Mutating a minibinder against a DUF4166 domain-containing protein

A tryptophan set in a helix, just past a proline-containing loop, was the most distinctive residue of this largely hydrophobic site. It belonged to the target, a DUF4166 domain-containing protein from unclassified Alphaproteobacteria, against which a 63-residue minibinder laid two helices. Every structure and binding effect described here was predicted by computation, not measured.

Target sequence: MLAARARACRPAVVSLYRRLLGSDFDRLPPLLRDMHAGDAVLTAAGEAVVERGANRLARLLASAAGFPPAGRYGLQVTFTPTGDAEVWTRRYGDHVMTSRLAAQRGRLVERFGPFRFAFTLTADAAGLAQHDAGWWCLGVPLPRWLGPRTLAREWQADGRFCLDVAIELPLLGLMVAYRGWLVPIGAASEA

Starting binder, the first working design: MDDDDDDDDDDDDDSGQDRRSRKRFRKFFRLFKAYLKLIKDFFKNNGDDGDLEFLKALRALLA

Backbone model:
């Protein structure tokens, strides 16, 4: 009675990416759907290569934002559903980056200090792409020409979740790029 | 060349995670203000007056 009642009384929370993508979520390759299912804490592991651009201020900004130095790393990512948001913990060797991602006005929103960055998502059988859709500081919208330009894609190949990200800054050029792959290594029930 | 990420030095007495986050964001903001100045100087030489006024206001807000 109690177990059945618990399942019946707590409808599944629609995951962040399913809310953002709607029916397009079901078009994603199976591994991308599994990685973005949002129904349990999921850990995946693999490798990534990180590159930095040449501009000194861009390199300093990347470091201050917490990006690892250029190099080849073992990569581990934990996706933690948290209410209607997700926390992603990326471990590049000894370097750890944590991001909180949520939905706002149909867009994926990531906070960084007083900054917020918004993205629209597109999905099909080839994979997932993320497109810049605005940014703010202290609630004040900022012009797109001043903001970072992010190229981000995810796809499935050879049984692996693959990713490719590049971030460029106006006048400074490339800030950071990383590309790599992951496979799931464990999942746990939500706490 | 030592490129130092200062997030590691600490007074840490505390709820250290929150304090370290504030220190890291302060360093980021100093660098971001320098970046805004570089962009402002670029527009002063090459851009229009509307963009320059926006950058001045943004830098003032972040000070």
């Amino acid at each position: 009675m109690l177990a059945a009642r618990a399942r019946a009384c707590r409808p599944a929370v629609v995951s962040l990416y399913r809310r953002l993508l709607g029916s397009d979520f079901d078009r994603l390759p199976p591994l991308l759907r599994d990685m973005h299912a949002g129904d349990a804490v999921l850990t995946a592991a693999g490798e990534a290569v990180v590159e930095r651009g040449a501009n000194r201020l861009a390199r300093l900004l990347a470091s201050a934002a917490g990006f690892p130095p250029a190099g080849r790393y073992g990569l581990q990512v934990t996706f933690t559903p948290t209410g209607d948001a997700e926390v992603w913990t990326r471990r590049y060797g000894d370097h750890v980056m944590t991001s909180r991602l949520a939905a706002q006005r149909g867009r994926l929103v990531e906070r960084f200090g007083p900054f917020r960055f918004a993205f629209t998502l597109t999905a099909d059988a080839a994979g997932l792409a993320q497109h810049d859709a605005g940014w703010w500081c202290l609630g004040v919208p900022l012009p797109r020409w001043l903001g970072p330009r992010t190229l981000a894609r995810e796809w499935q190949a050879d049984g692996r979740f693959c990713l490719d990200v590049a971030i460029e800054l106006p006048l400074l050029g490339l800030m950071v790029a990383y590309r790599g792959w992951l496979v799931p290594i464990g999942a746990a029930s939500e706490a | 060349m030592d490129d130092d990420d200062d997030d590691d030095d600490d007074d840490d007495d505390d709820s250290g995670q929150d304090r370290r986050s504030r220190k890291r964001f302060r360093k980021f903001f100093r660098l971001f203000k320098a970046y805004l100045k570089l962009i402002k100087d670029f527009f002063k030489n090459n851009g229009d007056d509307g963009d320059l006024e926006f950058l001045k206001a943004l830098r003032a807000l972040l000070a």

1. With the starting design as the baseline, Asp6Ile+Phe25Met raised predicted affinity and was kept. On the binder's first helix, Met25 lay against target Phe112 and Gly113, as the phenylalanine had, while loop position 6 made no lasting contact in either form. The unchanged contacts did not explain the gain, and neither mutation could be credited alone.

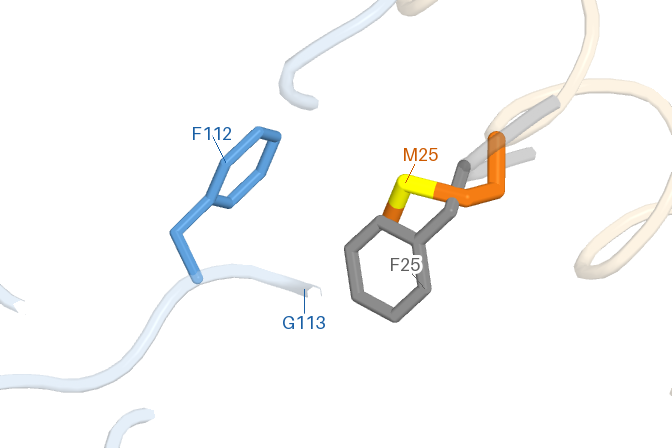
Phe25Met beside target Phe112 and Gly113, with the old side chain gray, the new one orange and target residues blue. Only one of the repeated predictions is pictured each time, with dashes for its possible hydrogen bonds; the text goes by what most predictions agree on, which may be fewer bonds.

2. In models of the complex, Asp3Tyr+Phe29Met bound more favorably than the working design, and both mutations were carried forward. Binder Met29 took over the ring's contacts with target Pro114 and Phe115, and binder Leu38 regained contact with target Leu171. Loop position 3 had no stable partner before or after. A flexible methionine may have let the first helix settle better, though its effect was not isolated.

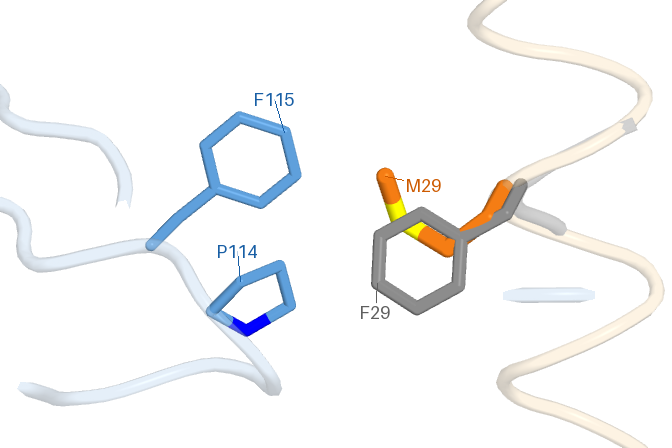
Phe29Met with target Pro114 and Phe115.

3. The Phe32Leu mutant was expected to bind far less avidly than the working design and was dropped. Binder Phe32, in the first helix, had rested on target Phe115 and Trp135; with leucine, no reliable binding arrangement emerged. Hydrophobicity alone apparently could not replace a broad, flat ring against these aromatic partners.

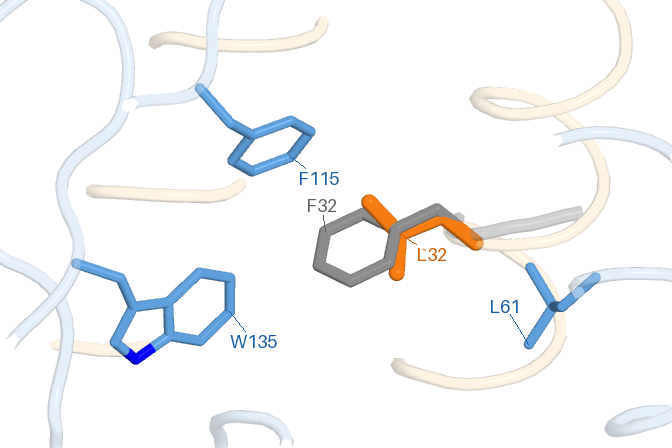
Phe32Leu with target Leu61, Phe115 and Trp135.

4. Relative to the working design, Leu31Ser+Phe54Leu lowered predicted affinity and was discarded. Binder Leu31 had spanned target Leu57, Leu60 and Leu61, whereas serine reached only Leu61. On the second helix, binder Leu54 held target Pro143 but lost Leu142, and binder Leu36 parted from target Leu146. Either smaller side chain could have cost nonpolar burial.

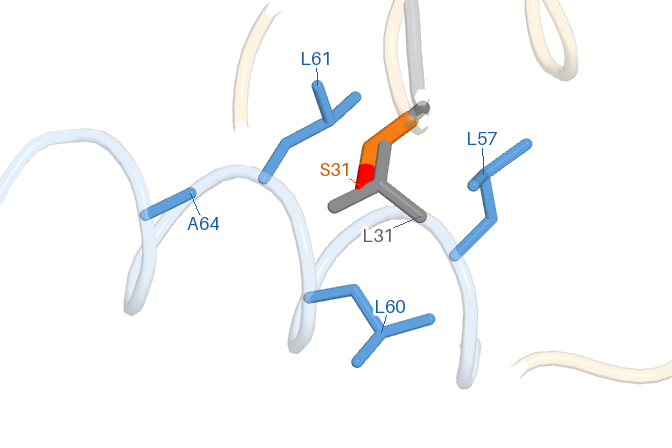
Leu31Ser with target Leu57, Leu60, Leu61 and Ala64.

5. In the modelled complex, Lys27His bound about as favorably as the working design, which stayed unchanged. Both side chains merely grazed target Ala64, suggesting that this first-helix position contributed little.

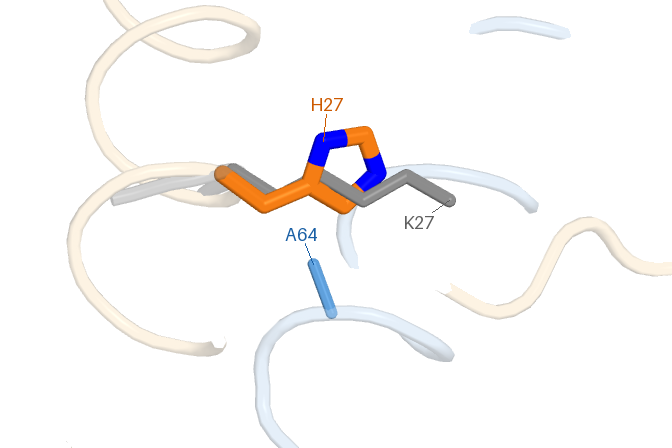
Lys27His beside target Ala64.

6. The Arg24Phe+Leu31Phe candidate was predicted to bind far less avidly than the working design and was set aside. Binder Arg24 had lain against target Ala64 and Gly66, and Leu31 against the target's leucine cluster, but the mutant could not be placed with confidence. Rigid rings may have crowded that target helix, though either mutation could have been responsible.

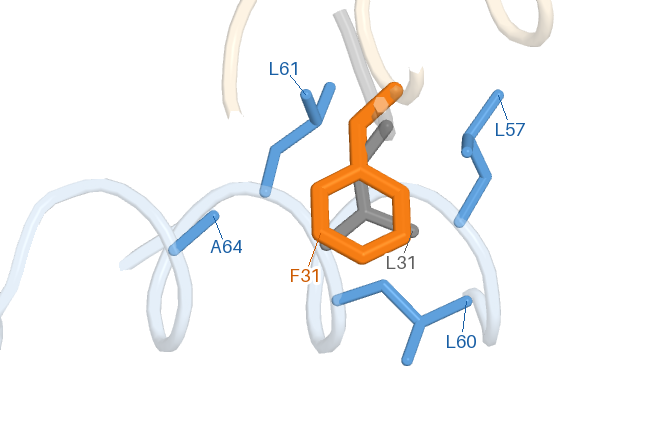
Leu31Phe with target Leu57, Leu60, Leu61 and Ala64.

7. Against the working design, Phe32His sharply lowered computed affinity and was rejected. The packing on target Phe115 and Trp135 gave way to an uncertain complex. Histidine retained a ring, but probably one too small and polar for this patch.

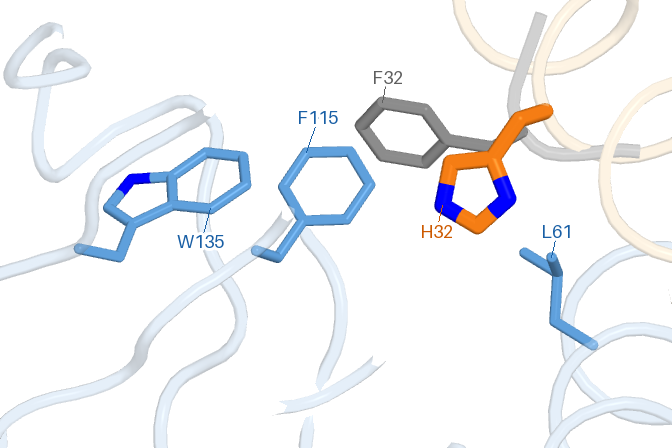
Phe32His with target Leu61, Phe115 and Trp135.

8. As modelled, Arg24Gln+Leu31Val bound less favorably than the working design and was not kept. Binder Gln24 still touched target Ala64 and hydrogen-bonded to the backbone of Ser63 and Ala64, but lost Gly66. Binder Val31 retained target Leu60 and Leu61 while falling short of Leu57. The new hydrogen bonds seemingly did not repay the lost packing or valine's poorer helix propensity.

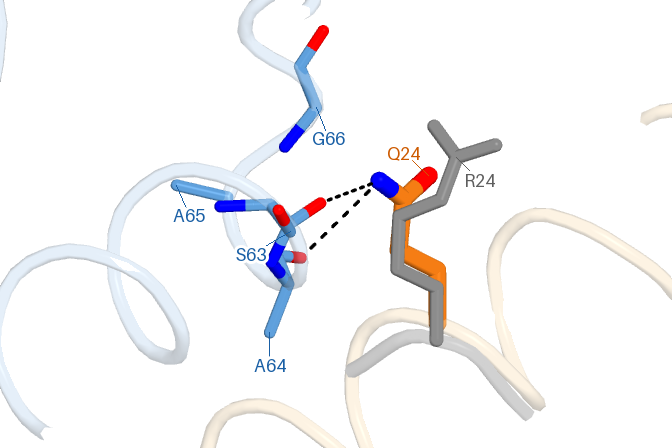
Arg24Gln with target Ser63, Ala64, Ala65 and Gly66.

9. The Leu31Met+Leu61Phe+Leu62Val mutant was expected to bind much less avidly than the working design and was dropped. Binder Leu31 had covered the leucine cluster, while at the end of the second helix the binder's own Leu61 had met target Leu138 and Val140, and its Leu62 target Cys137. No dependable complex remained to show which change mattered.

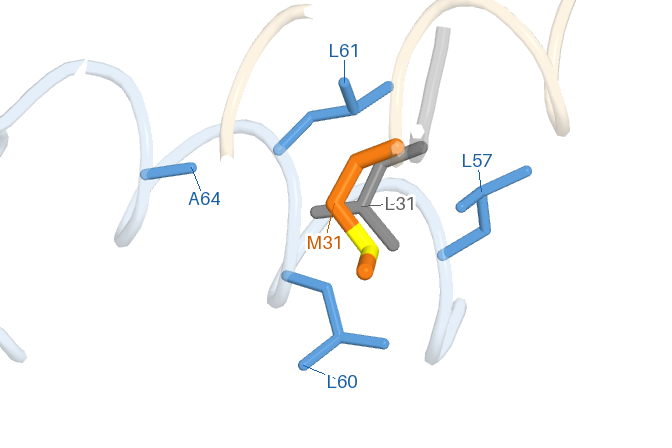
Leu31Met with target Leu57, Leu60, Leu61 and Ala64.

10. With the working design as the baseline, Asp51Arg raised predicted affinity and was adopted. This second-helix position touched target Trp145 before and after; binder Phe54 now reached that tryptophan too, while binder Leu62 lost its packing on target Cys137. Arginine's long chain and flat cationic group plausibly suited the electron-rich indole better than a short carboxylate did.

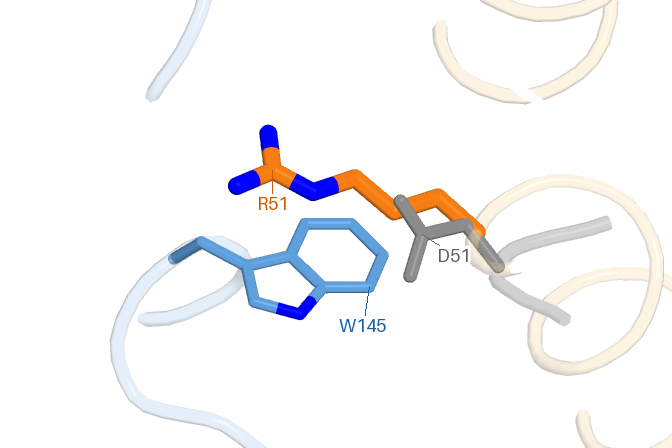
Asp51Arg beside target Trp145.

11. In the calculations, Phe32Glu bound far less favorably than the new working design and was discarded. No convincing arrangement replaced the ring's contacts with target Phe115 and Trp135. Stripping water from a carboxylate to bury it there was presumably too costly.

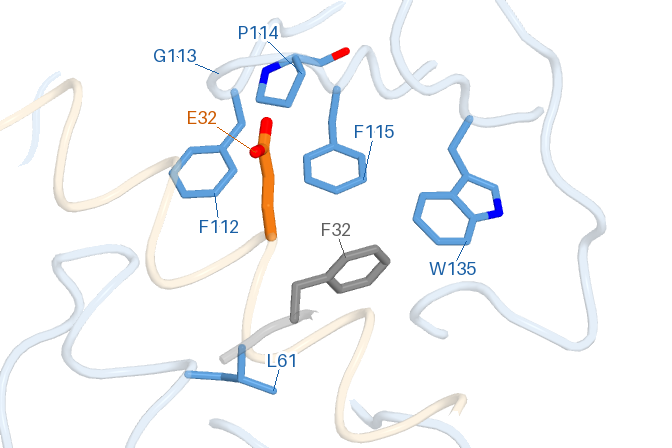
Phe32Glu laid onto the earlier design's pose, near target Phe112, Phe115 and Trp135.

12. The Leu38Tyr+Leu62Lys candidate was predicted to bind less avidly than the working design and went no further. Binder Tyr38 preserved the leucine's contacts with target Leu171 and Leu172, but Lys62 gave up a faint touch on target Cys137 and Leu138. Binder Leu55 also lost target Trp145 and Leu146, and binder Leu58 lost target Leu142, suggesting that the pair loosened the second helix.

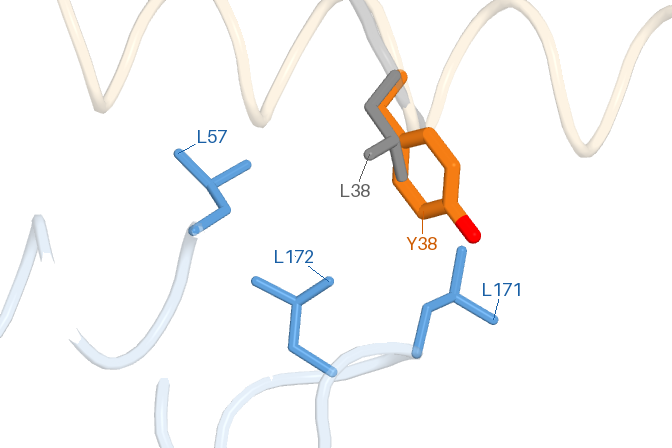
Leu38Tyr with target Leu57, Leu171 and Leu172.

13. Compared with the working design, Leu31Arg+Ile39Met+Arg51Ile greatly lowered predicted affinity and was rejected. Binder Leu31 had sat on the leucine cluster, Ile39 had bridged target Leu146 and Leu171, and Arg51 had met target Trp145. The mutant had no trustworthy placement. A charge among leucines was a likely liability, but could not be separated from the other mutations.

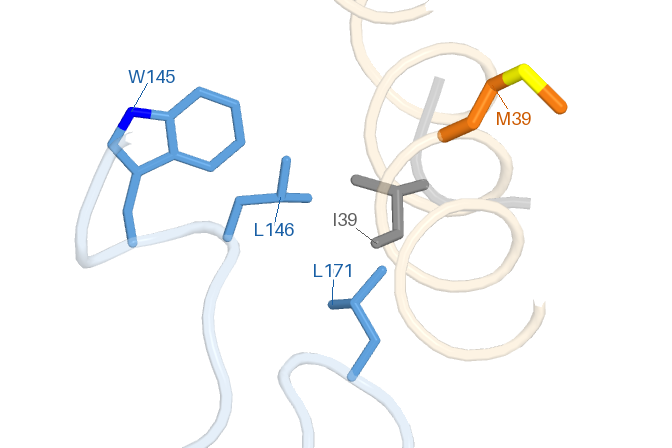
Ile39Met laid onto the earlier design's pose, with target Trp145, Leu146 and Leu171.

14. In the models, Phe28Tyr+Phe32Gln bound far less favorably than the working design and was abandoned. Binder Phe28 had nestled among target Leu61, Ala64, Ala65, Phe112 and Phe115, a helical turn from binder Phe32. Both mutations brought polar groups into this greasy center, perhaps explaining why no well-defined complex formed. The tyrosine's own effect remained unknown.

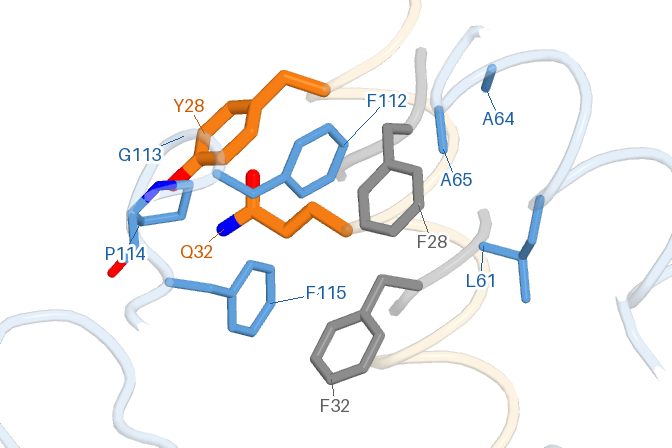
Phe28Tyr+Phe32Gln laid onto the earlier design's pose, near target Leu61, Ala64, Phe112 and Phe115.

15. The binder's Leu61Asp mutant was expected to bind less avidly than the working design and was dropped. The leucine had only brushed target Val140; the aspartate made a backbone hydrogen bond with target Arg149, and the binder shifted. Its Arg51 and Leu55 left target Trp145, and its Phe54 left target Pro143, apparently a poor exchange for that bond.

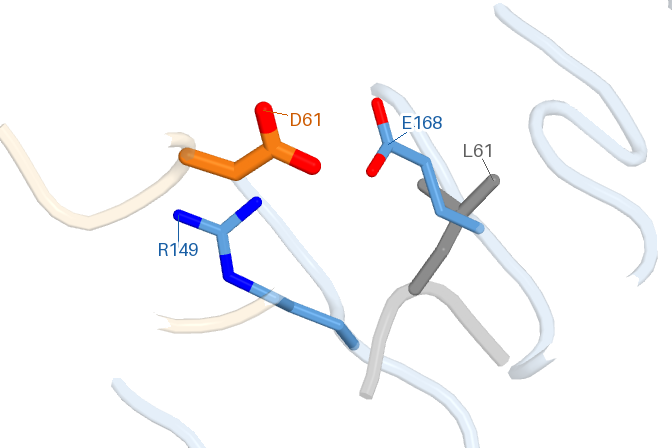
Binder Leu61Asp with target Arg149 and Glu168, the old binder laid onto the new pose.

16. Relative to the working design, Leu38Met+Phe43Tyr+Asp49Thr raised predicted affinity and was carried forward. On the first helix, Met38 kept target Leu171 and Leu172, and Tyr43 kept target Trp145. Position 49, on the second helix, had no persistent target contact either way. The substitutions preserved nonpolar and aromatic packing, but the contacts did not reveal the source of the gain.

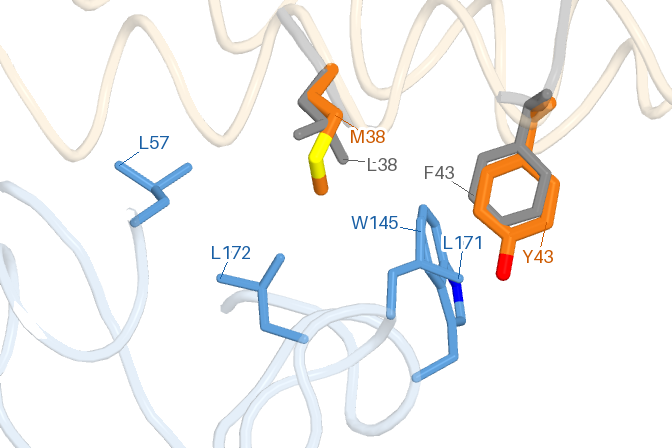
Leu38Met+Phe43Tyr with target Leu57, Trp145, Leu171 and Leu172.

17. In the computed complex, Arg24Ser+Met38Lys bound about as favorably as the working design and was not adopted. Binder Ser24 traded packing on target Ala64 and Gly66 for a hydrogen bond to the Ala64 backbone. Binder Lys38 only skimmed target Leu57, Leu171 and Leu172, where methionine had pressed on the latter pair. Either both positions were tolerant or their effects offset each other.

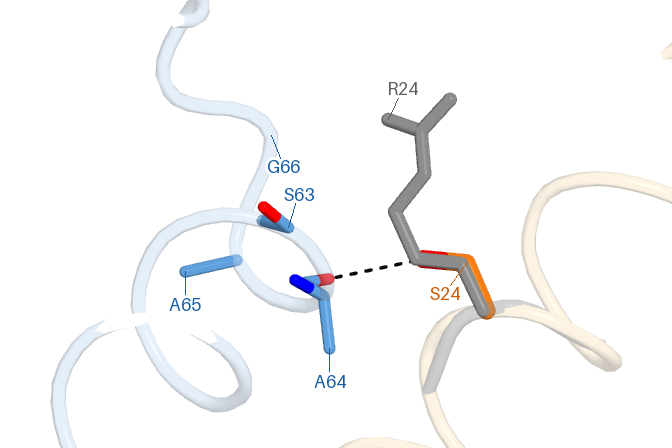
Arg24Ser with target Ser63, Ala64, Ala65 and Gly66.

18. The Phe32Met mutant was predicted to bind less avidly than the working design and was not kept. Binder Met32 held target Phe115 but lost Trp135. Elsewhere, binder Phe54 lost target Trp145, while binder Leu62 regained target Cys137. A long nonpolar chain seemed only a partial substitute for the ring.

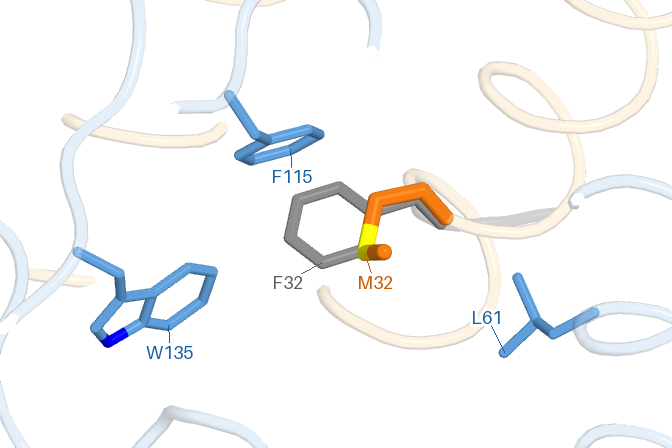
Phe32Met with target Leu61, Phe115 and Trp135.

The best design overall was candidate 16, predicted to bind far better than the start. It carried Asp3Tyr+Asp6Ile+Phe25Met+Phe29Met+Leu38Met+Phe43Tyr+Asp49Thr+Asp51Arg.

Final sequence: MDYDDIDDDDDDDDSGQDRRSRKRMRKFMRLFKAYLKMIKDFYKNNGDTGRLEFLKALRALLA

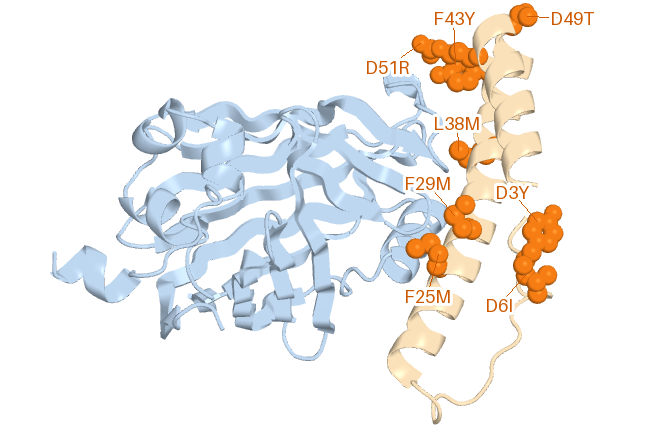
The final complex, with the target pale blue, the binder pale orange and side chains that differ from the start as orange spheres.

The predictions favored a hydrophobic first helix built around binder Phe28, Leu31 and Phe32. The evidence was clearest at 32, where phenylalanine spanned target Phe115 and Trp135 and outperformed every replacement tried. Leucine at 31 covered target Leu57, Leu60 and Leu61; every candidate altering it fared worse, although each carried other mutations. Binder Tyr35, never varied, added packing and a hydrogen bond to the backbone of target Pro170. Methionine was accommodated at binder positions 25, 29 and 38, while 27 appeared permissive.

Around target Trp145, the models favored arginine over aspartate at binder position 51, in a setting of aromatic rings at 43 and 54 and leucines at 55 and 58. They argued against polar or smaller side chains in the hydrophobic center, and against gaining peripheral hydrogen bonds at the expense of packing on the target's leucine cluster or its Trp145.